User: The target is thioredoxin, at a site where greasy side chains sit among positively charged arginines and lysines. How does a minibinder cover the first while accommodating the second?

Target: MFELDKDTFETEVLQGTGYVLVDFWSEGCEPCKALMPDIQEMEKTYGEQVRFTKLDTTKARRLAIKEKVLGLPTIAIYKDGQKIDELTKEDATAANVEAMVKKYI

Starting binder: GEPPEFRELMELVRIIAKEIAKKFGMSRRQFRRLVRSVRRTARRRYGRRAKPLTDEQMDEFLDKLMSFVRQ

Predicted complex (target, then binder):
Amino acid sequence: MFELDKDTFETEVLQGTGYVLVDFWSEGCEPCKALMPDIQEMEKTYGEQVRFTKLDTTKARRLAIKEKVLGLPTIAIYKDGQKIDELTKEDATAANVEAMVKKYI
Amino acid sequence: GEPPEFRELMELVRIIAKEIAKKFGMSRRQFRRLVRSVRRTARRRYGRRAKPLTDEQMDEFLDKLMSFVRQ
Repeated sequence: MFELDKDTFETEVLQGTGYVLVDFWSEGCEPCKALMPDIQEMEKTYGEQVRFTKLDTTKARRLAIKEKVLGLPTIAIYKDGQKIDELTKEDATAANVEAMVKKYI
Repeated sequence: GEPPEFRELMELVRIIAKEIAKKFGMSRRQFRRLVRSVRRTARRRYGRRAKPLTDEQMDEFLDKLMSFVRQ
């Protein structure tokens, strides 16, 4: 899973093409860490159709706020630089994330 | 006017304040009062500085405000 930072979010997500999934997480977010292995497993299945990435929000607070990511976990899908869908907090379950990914492929 | 960094801080504050207002069912008047109060606090703490706000100062202020969203 590609690890983004403030600069690569701009180039790989906002200026990128196609579908990009961004897993917004932090070390203090236990549900984020619990969900991560499931997202990594989904990448094995869907990774050729959706680019899977992650962003540590403790290292990119202002960027997360600008993207209106104020709660964690947040799993968002971008298409051609535009956020088109997201799941936050208790809605960000492995089942819901997989259903979201499948909706766009 | 205000320094560009302070304006950027307040743009981010408004985003967070909107989420706080939605979470707690605040009226438009309550929202404006929240933003005004946060702005006053930020101006008191940072408004007299000869140097621009640092990333650390912005992050510290924003993190405190974000704690209300996280509960």

Reply: The structures and binding changes here are all computed by a model, not measured. On binder helix 1, L12, I15 and I16 gather around target I65, while E19 lies against target L70. On helix 3, M58 and L62 lean on target R62, and M66 on target L70. Binder D55 and D59 form salt bridges with target R62, and D63 with target R61. Each variant builds on the best design so far, the parent.

User: What happens to binding when the binder carries K23R+M66K?

Reply: Binding probably deteriorates sharply. Position 23 no longer sits near the like charge of target K89, but position 66 leaves target L70 for I65. Putting a charge against that greasy patch may outweigh any relief.

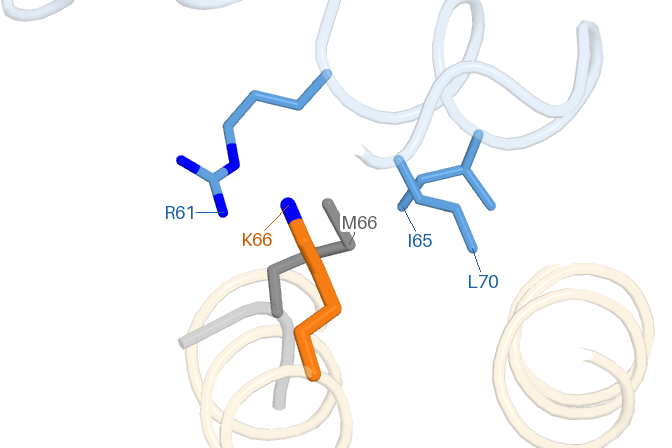
M66K beside target R61, I65 and L70, with the old side chain gray, the new one orange and target residues blue. Here and below, any dashes link polar atoms that lie close in one sampled model; a bond that most other predictions lack is treated as absent in the text.

User: Evaluate the effect of E8A+I15V on affinity.

Reply: Predicted affinity decreases. Position 8 loses a glancing contact with target R62. The smaller valine still meets target I65 and adds K68, so the contacts offer no clear explanation.

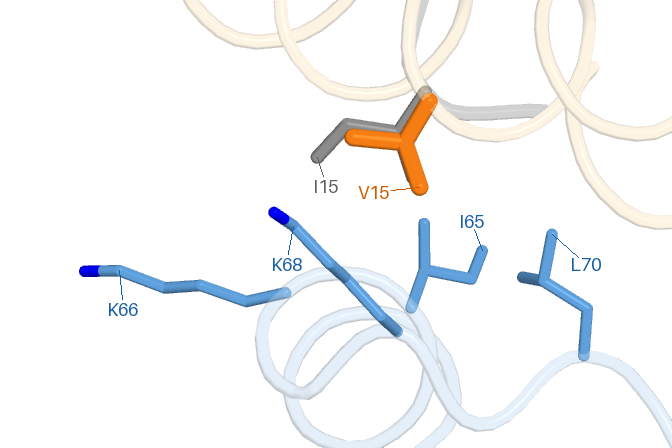
I15V with target I65, K66, K68 and L70.

User: Explain what L12G+E19R+L53P does to binding.

Reply: It is expected to impair binding severely, and no reliable pose emerges. Glycine removes a leucine spanning target R62, I65 and K66 and may loosen helix 1. The charge reversal beside target L70 and the loop proline could also contribute.

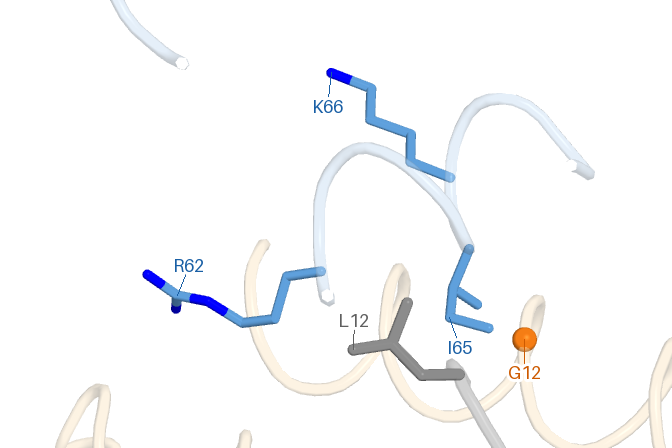
L12G with target R62, I65 and K66.

User: Is I16A+D55E an upgrade or a downgrade?

Reply: A large predicted downgrade, with the binder's placement uncertain. Alanine offers target I65 less surface, while the longer glutamate may misalign the salt bridge to target R62.

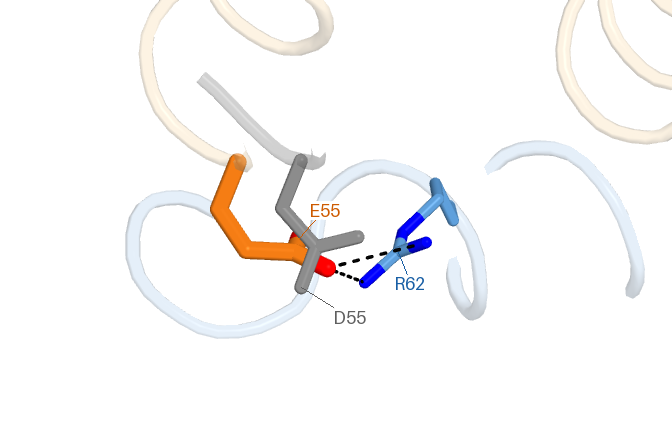
D55E with target R62.

User: Does I15L+D55A+L62M give better affinity than the parent?

Reply: No, far poorer predicted affinity, without a dependable pose. Alanine cannot pair with target R62, and the other mutations reshape two side chains against target I65. Their effects cannot be separated.

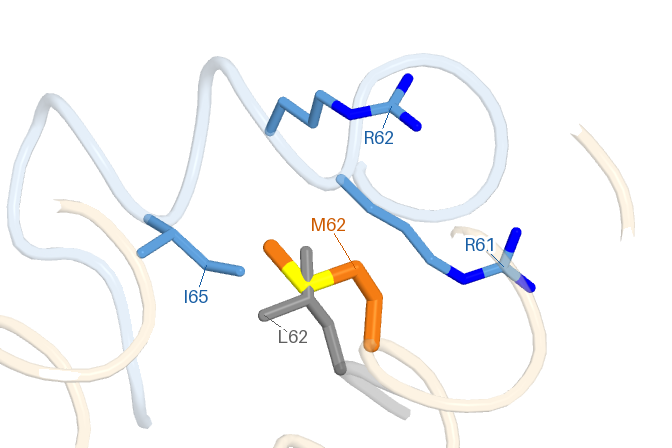
L62M with target R61, R62 and I65.

User: What happens with L12V+D55T?

Reply: Binding probably deteriorates greatly, and the model cannot settle the complex. Valine may fall short of leucine's reach across target R62, I65 and K66, and threonine lacks the charge that pairs with R62.

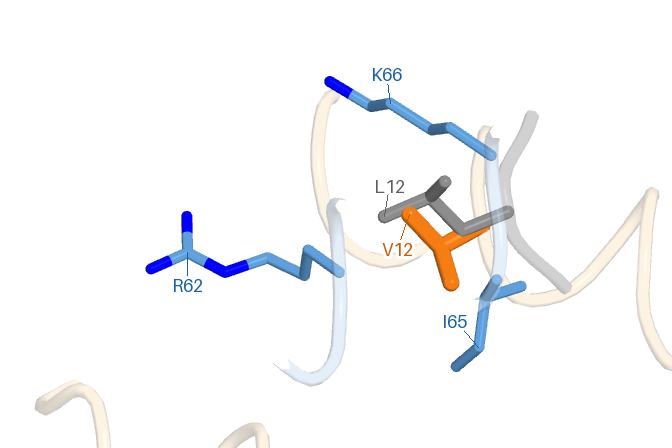
L12V with target R62, I65 and K66.

User: Evaluate T41I+M58K.

Reply: Predicted affinity increases, making this the parent. Lysine rests against target R62 as methionine does, but brings like charges together, so the contacts don't explain the gain. Position 41, on helix 2, stays off the target, and isoleucine there might help the fold.

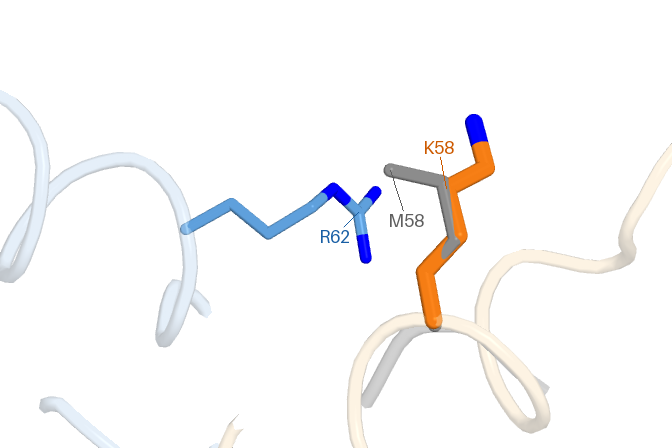
M58K with target R62.

User: What does E19R+L34F do to binding?

Reply: It enhances modelled binding, and both mutations carry forward. Arginine keeps the contact with target L70, plausibly through its hydrocarbon stem, while position 34 on helix 2 makes no lasting contact. Neither earns sole credit, but E19R now looks an unlikely cause of the loss with L12G+E19R+L53P.

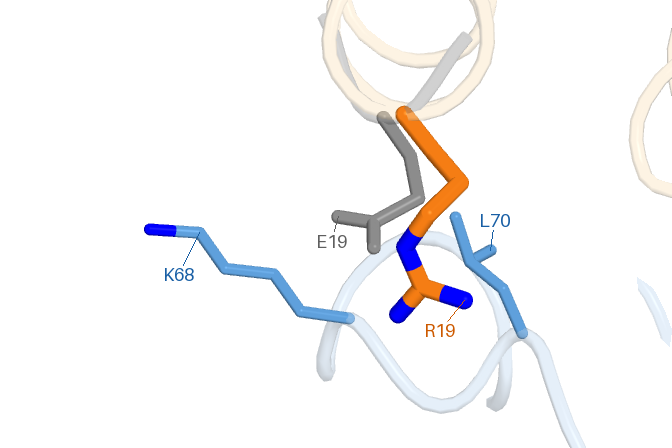
E19R with target K68 and L70.

User: Is I15N+D63L an upgrade or a downgrade?

Reply: A steep predicted downgrade, with no trustworthy pose. Polar asparagine replaces an isoleucine touching target I65, K66, K68 and L70, and leucine cannot keep the salt bridge to target R61. Either could be costly.

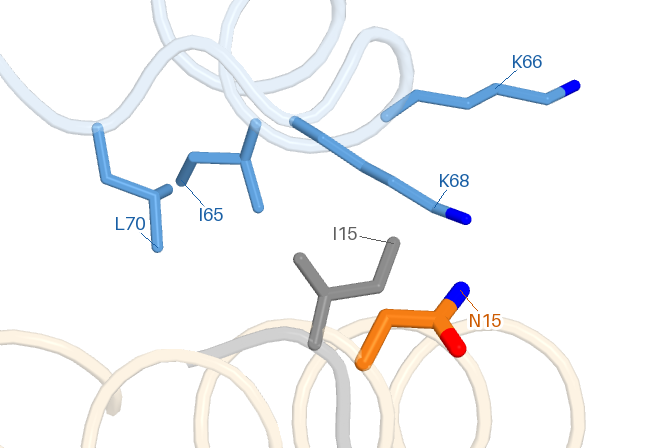
I15N laid onto the parent's pose, with target I65, K66, K68 and L70.

User: Does P3S+A50K+S67E improve on the parent's affinity?

Reply: Yes, computed affinity is better, and this becomes the parent. Loop positions 3 and 50 and helix 3 position 67 make no consistent target contact before or after, so any benefit is presumably indirect.

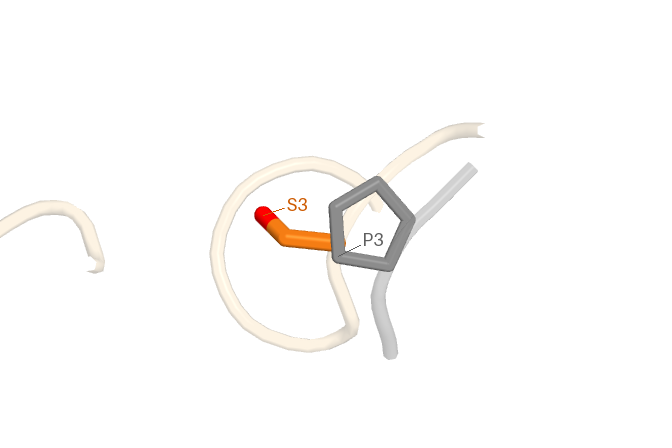
P3S, with no target residue near enough to draw.

User: What happens when the binder carries E8D+I15Y+M66I?

Reply: Binding probably deteriorates badly, and the pose becomes uncertain. Tyrosine may be too bulky for isoleucine's place against target I65, K66 and K68, and a branched residue at 66 may fit target L70 less well than flexible methionine. The parent's E8 has no steady target contact.

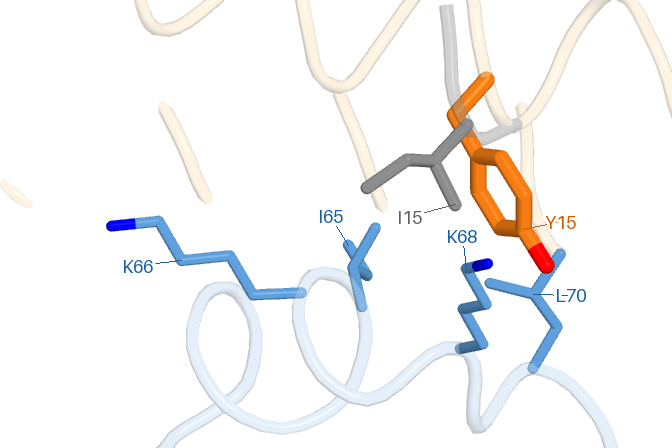
I15Y with target I65, K66, K68 and L70.

User: Evaluate the effect of K58Y+V69E.

Reply: Predicted affinity decreases greatly. Tyrosine still meets target R62, and glutamate only grazes target L70 and K89. Elsewhere, binder D55 loses its packing and backbone hydrogen bond with target R62, and binder I15 loses target K66, suggesting that the interface shifts.

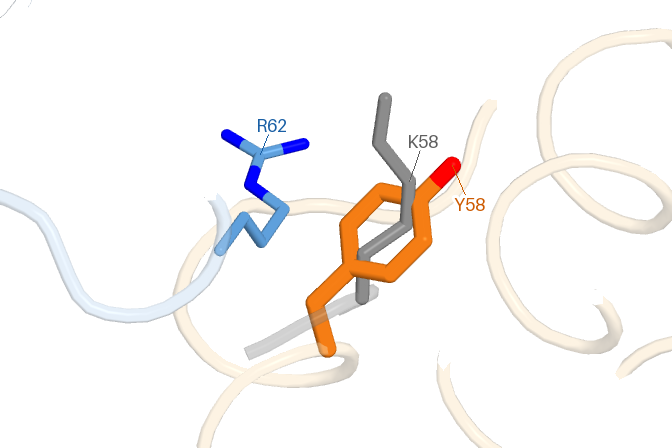
K58Y with target R62.

User: Explain what L12A+R19I does.

Reply: It strongly impairs predicted binding, leaving no convincing pose. Alanine is probably too short to span target R62, I65 and K66, though isoleucine may also fit target L70 poorly.

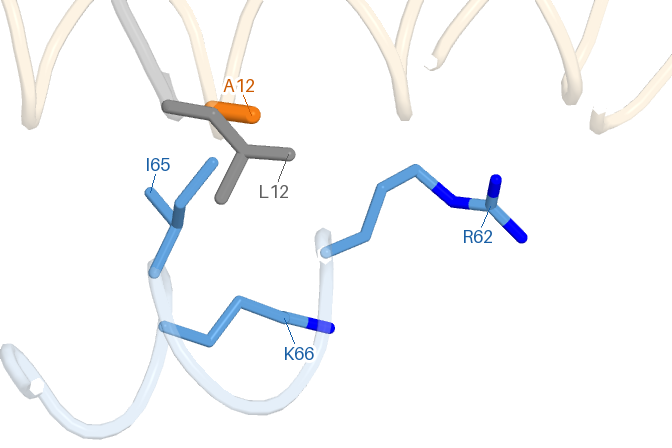
L12A with target R62, I65 and K66.

User: Is E11R+R19G+D55G an upgrade or a downgrade?

Reply: A predicted downgrade. The glycines only skim target L70 and R62, giving up packing on both and the salt bridge and hydrogen bond to R62, which plausibly explains the loss. Target K66 also loses binder I15 and a faint contact with position 11.

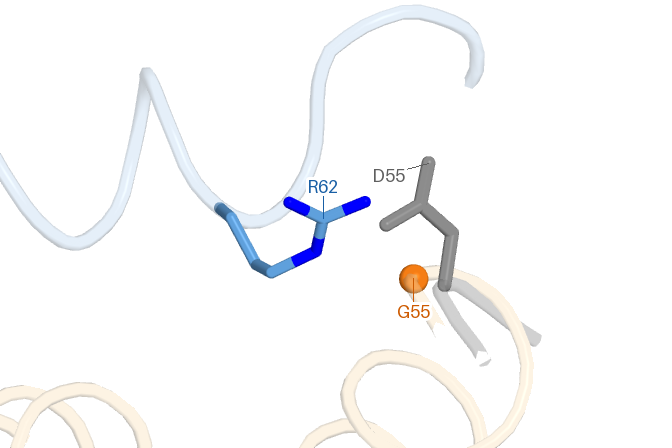
D55G with target R62.

User: Does I15F+D55Y give better affinity than the parent?

Reply: No, much poorer computed affinity, and the binder cannot be placed reliably. One ring may crowd target I65, K66 and K68, while the other removes a negative partner for target R62.

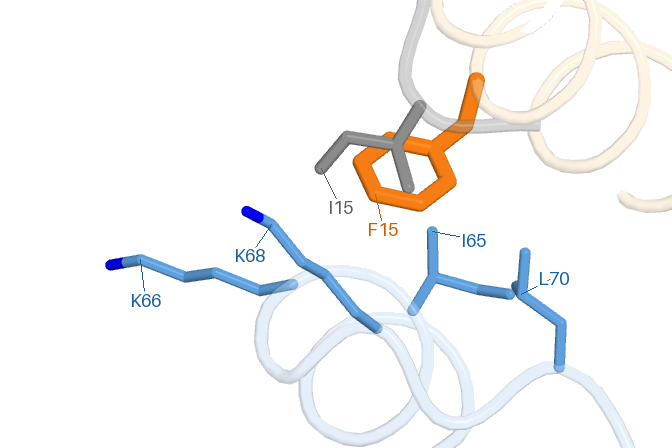
I15F with target I65, K66, K68 and L70.

User: What happens to binding with K58Q+D63Y?

Reply: It probably deteriorates steeply. Glutamine stays against target R62 without the like charge, but target R61 loses both its salt bridge to position 63 and its packing with binder D59. Leaving that arginine unpartnered seems the likelier cost.

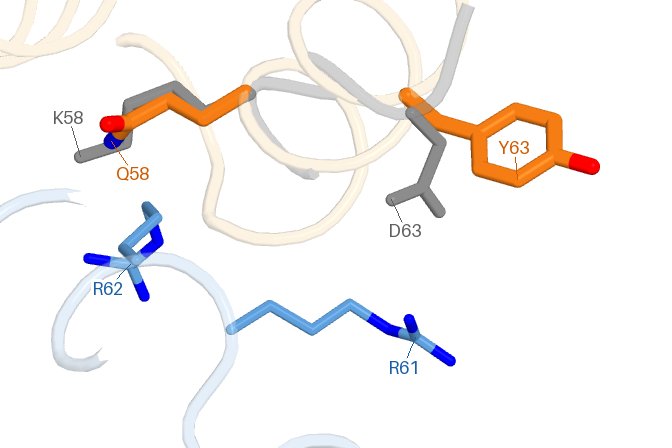
K58Q+D63Y with target R61 and R62.

User: Evaluate F24Y+K50A.

Reply: There is no discernible effect on predicted affinity, so the parent stays. Neither position engages the target before or after, and the result hints that A50K matters little to the earlier gain.

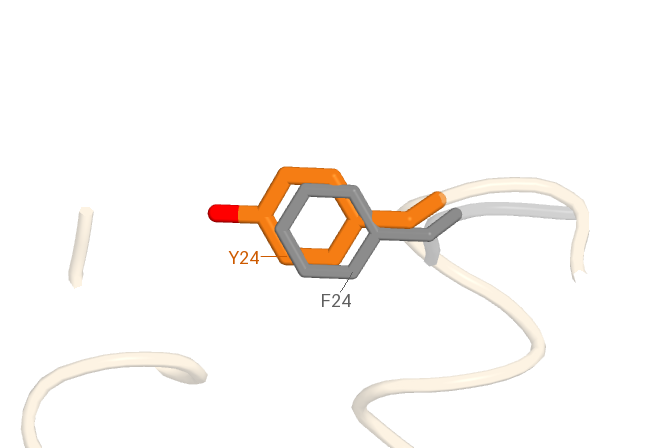
F24Y, with no target residue near enough to draw.

User: Which design comes out best, and what does this target want?

Reply: The best carries P3S+E19R+L34F+T41I+A50K+M58K+S67E and is predicted to bind far better than the start, with a confidently modelled interface.

Its sequence: GESPEFRELMELVRIIAKRIAKKFGMSRRQFRRFVRSVRRIARRRYGRRKKPLTDEQKDEFLDKLMEFVRQ

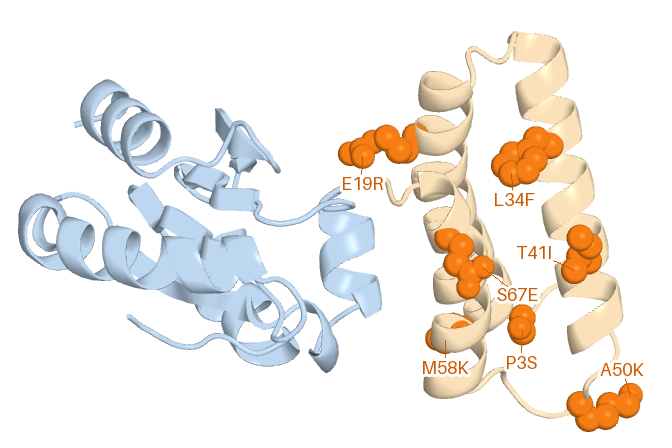
The final complex, with the target pale blue, the binder pale orange and side chains that differ from the start as orange spheres.

The predictions favor an aliphatic cluster around target I65, made of binder L12, I15, I16 and L62. They also favor aspartates at 55 and 59 for target R62 and at 63 for target R61. Long, flexible side chains complete the interface, with binder R19 and M66 on target L70 and K58 along target R62. Position 19 accommodates either charge.

Variants fare worse when they shrink L12 or I16, replace I15, D55, D63 or M66, or bring aromatic rings into the interface, although every such mutation comes with others. The predicted gains come from variants that keep the cluster and its aspartates while changing positions beside them or away from the target.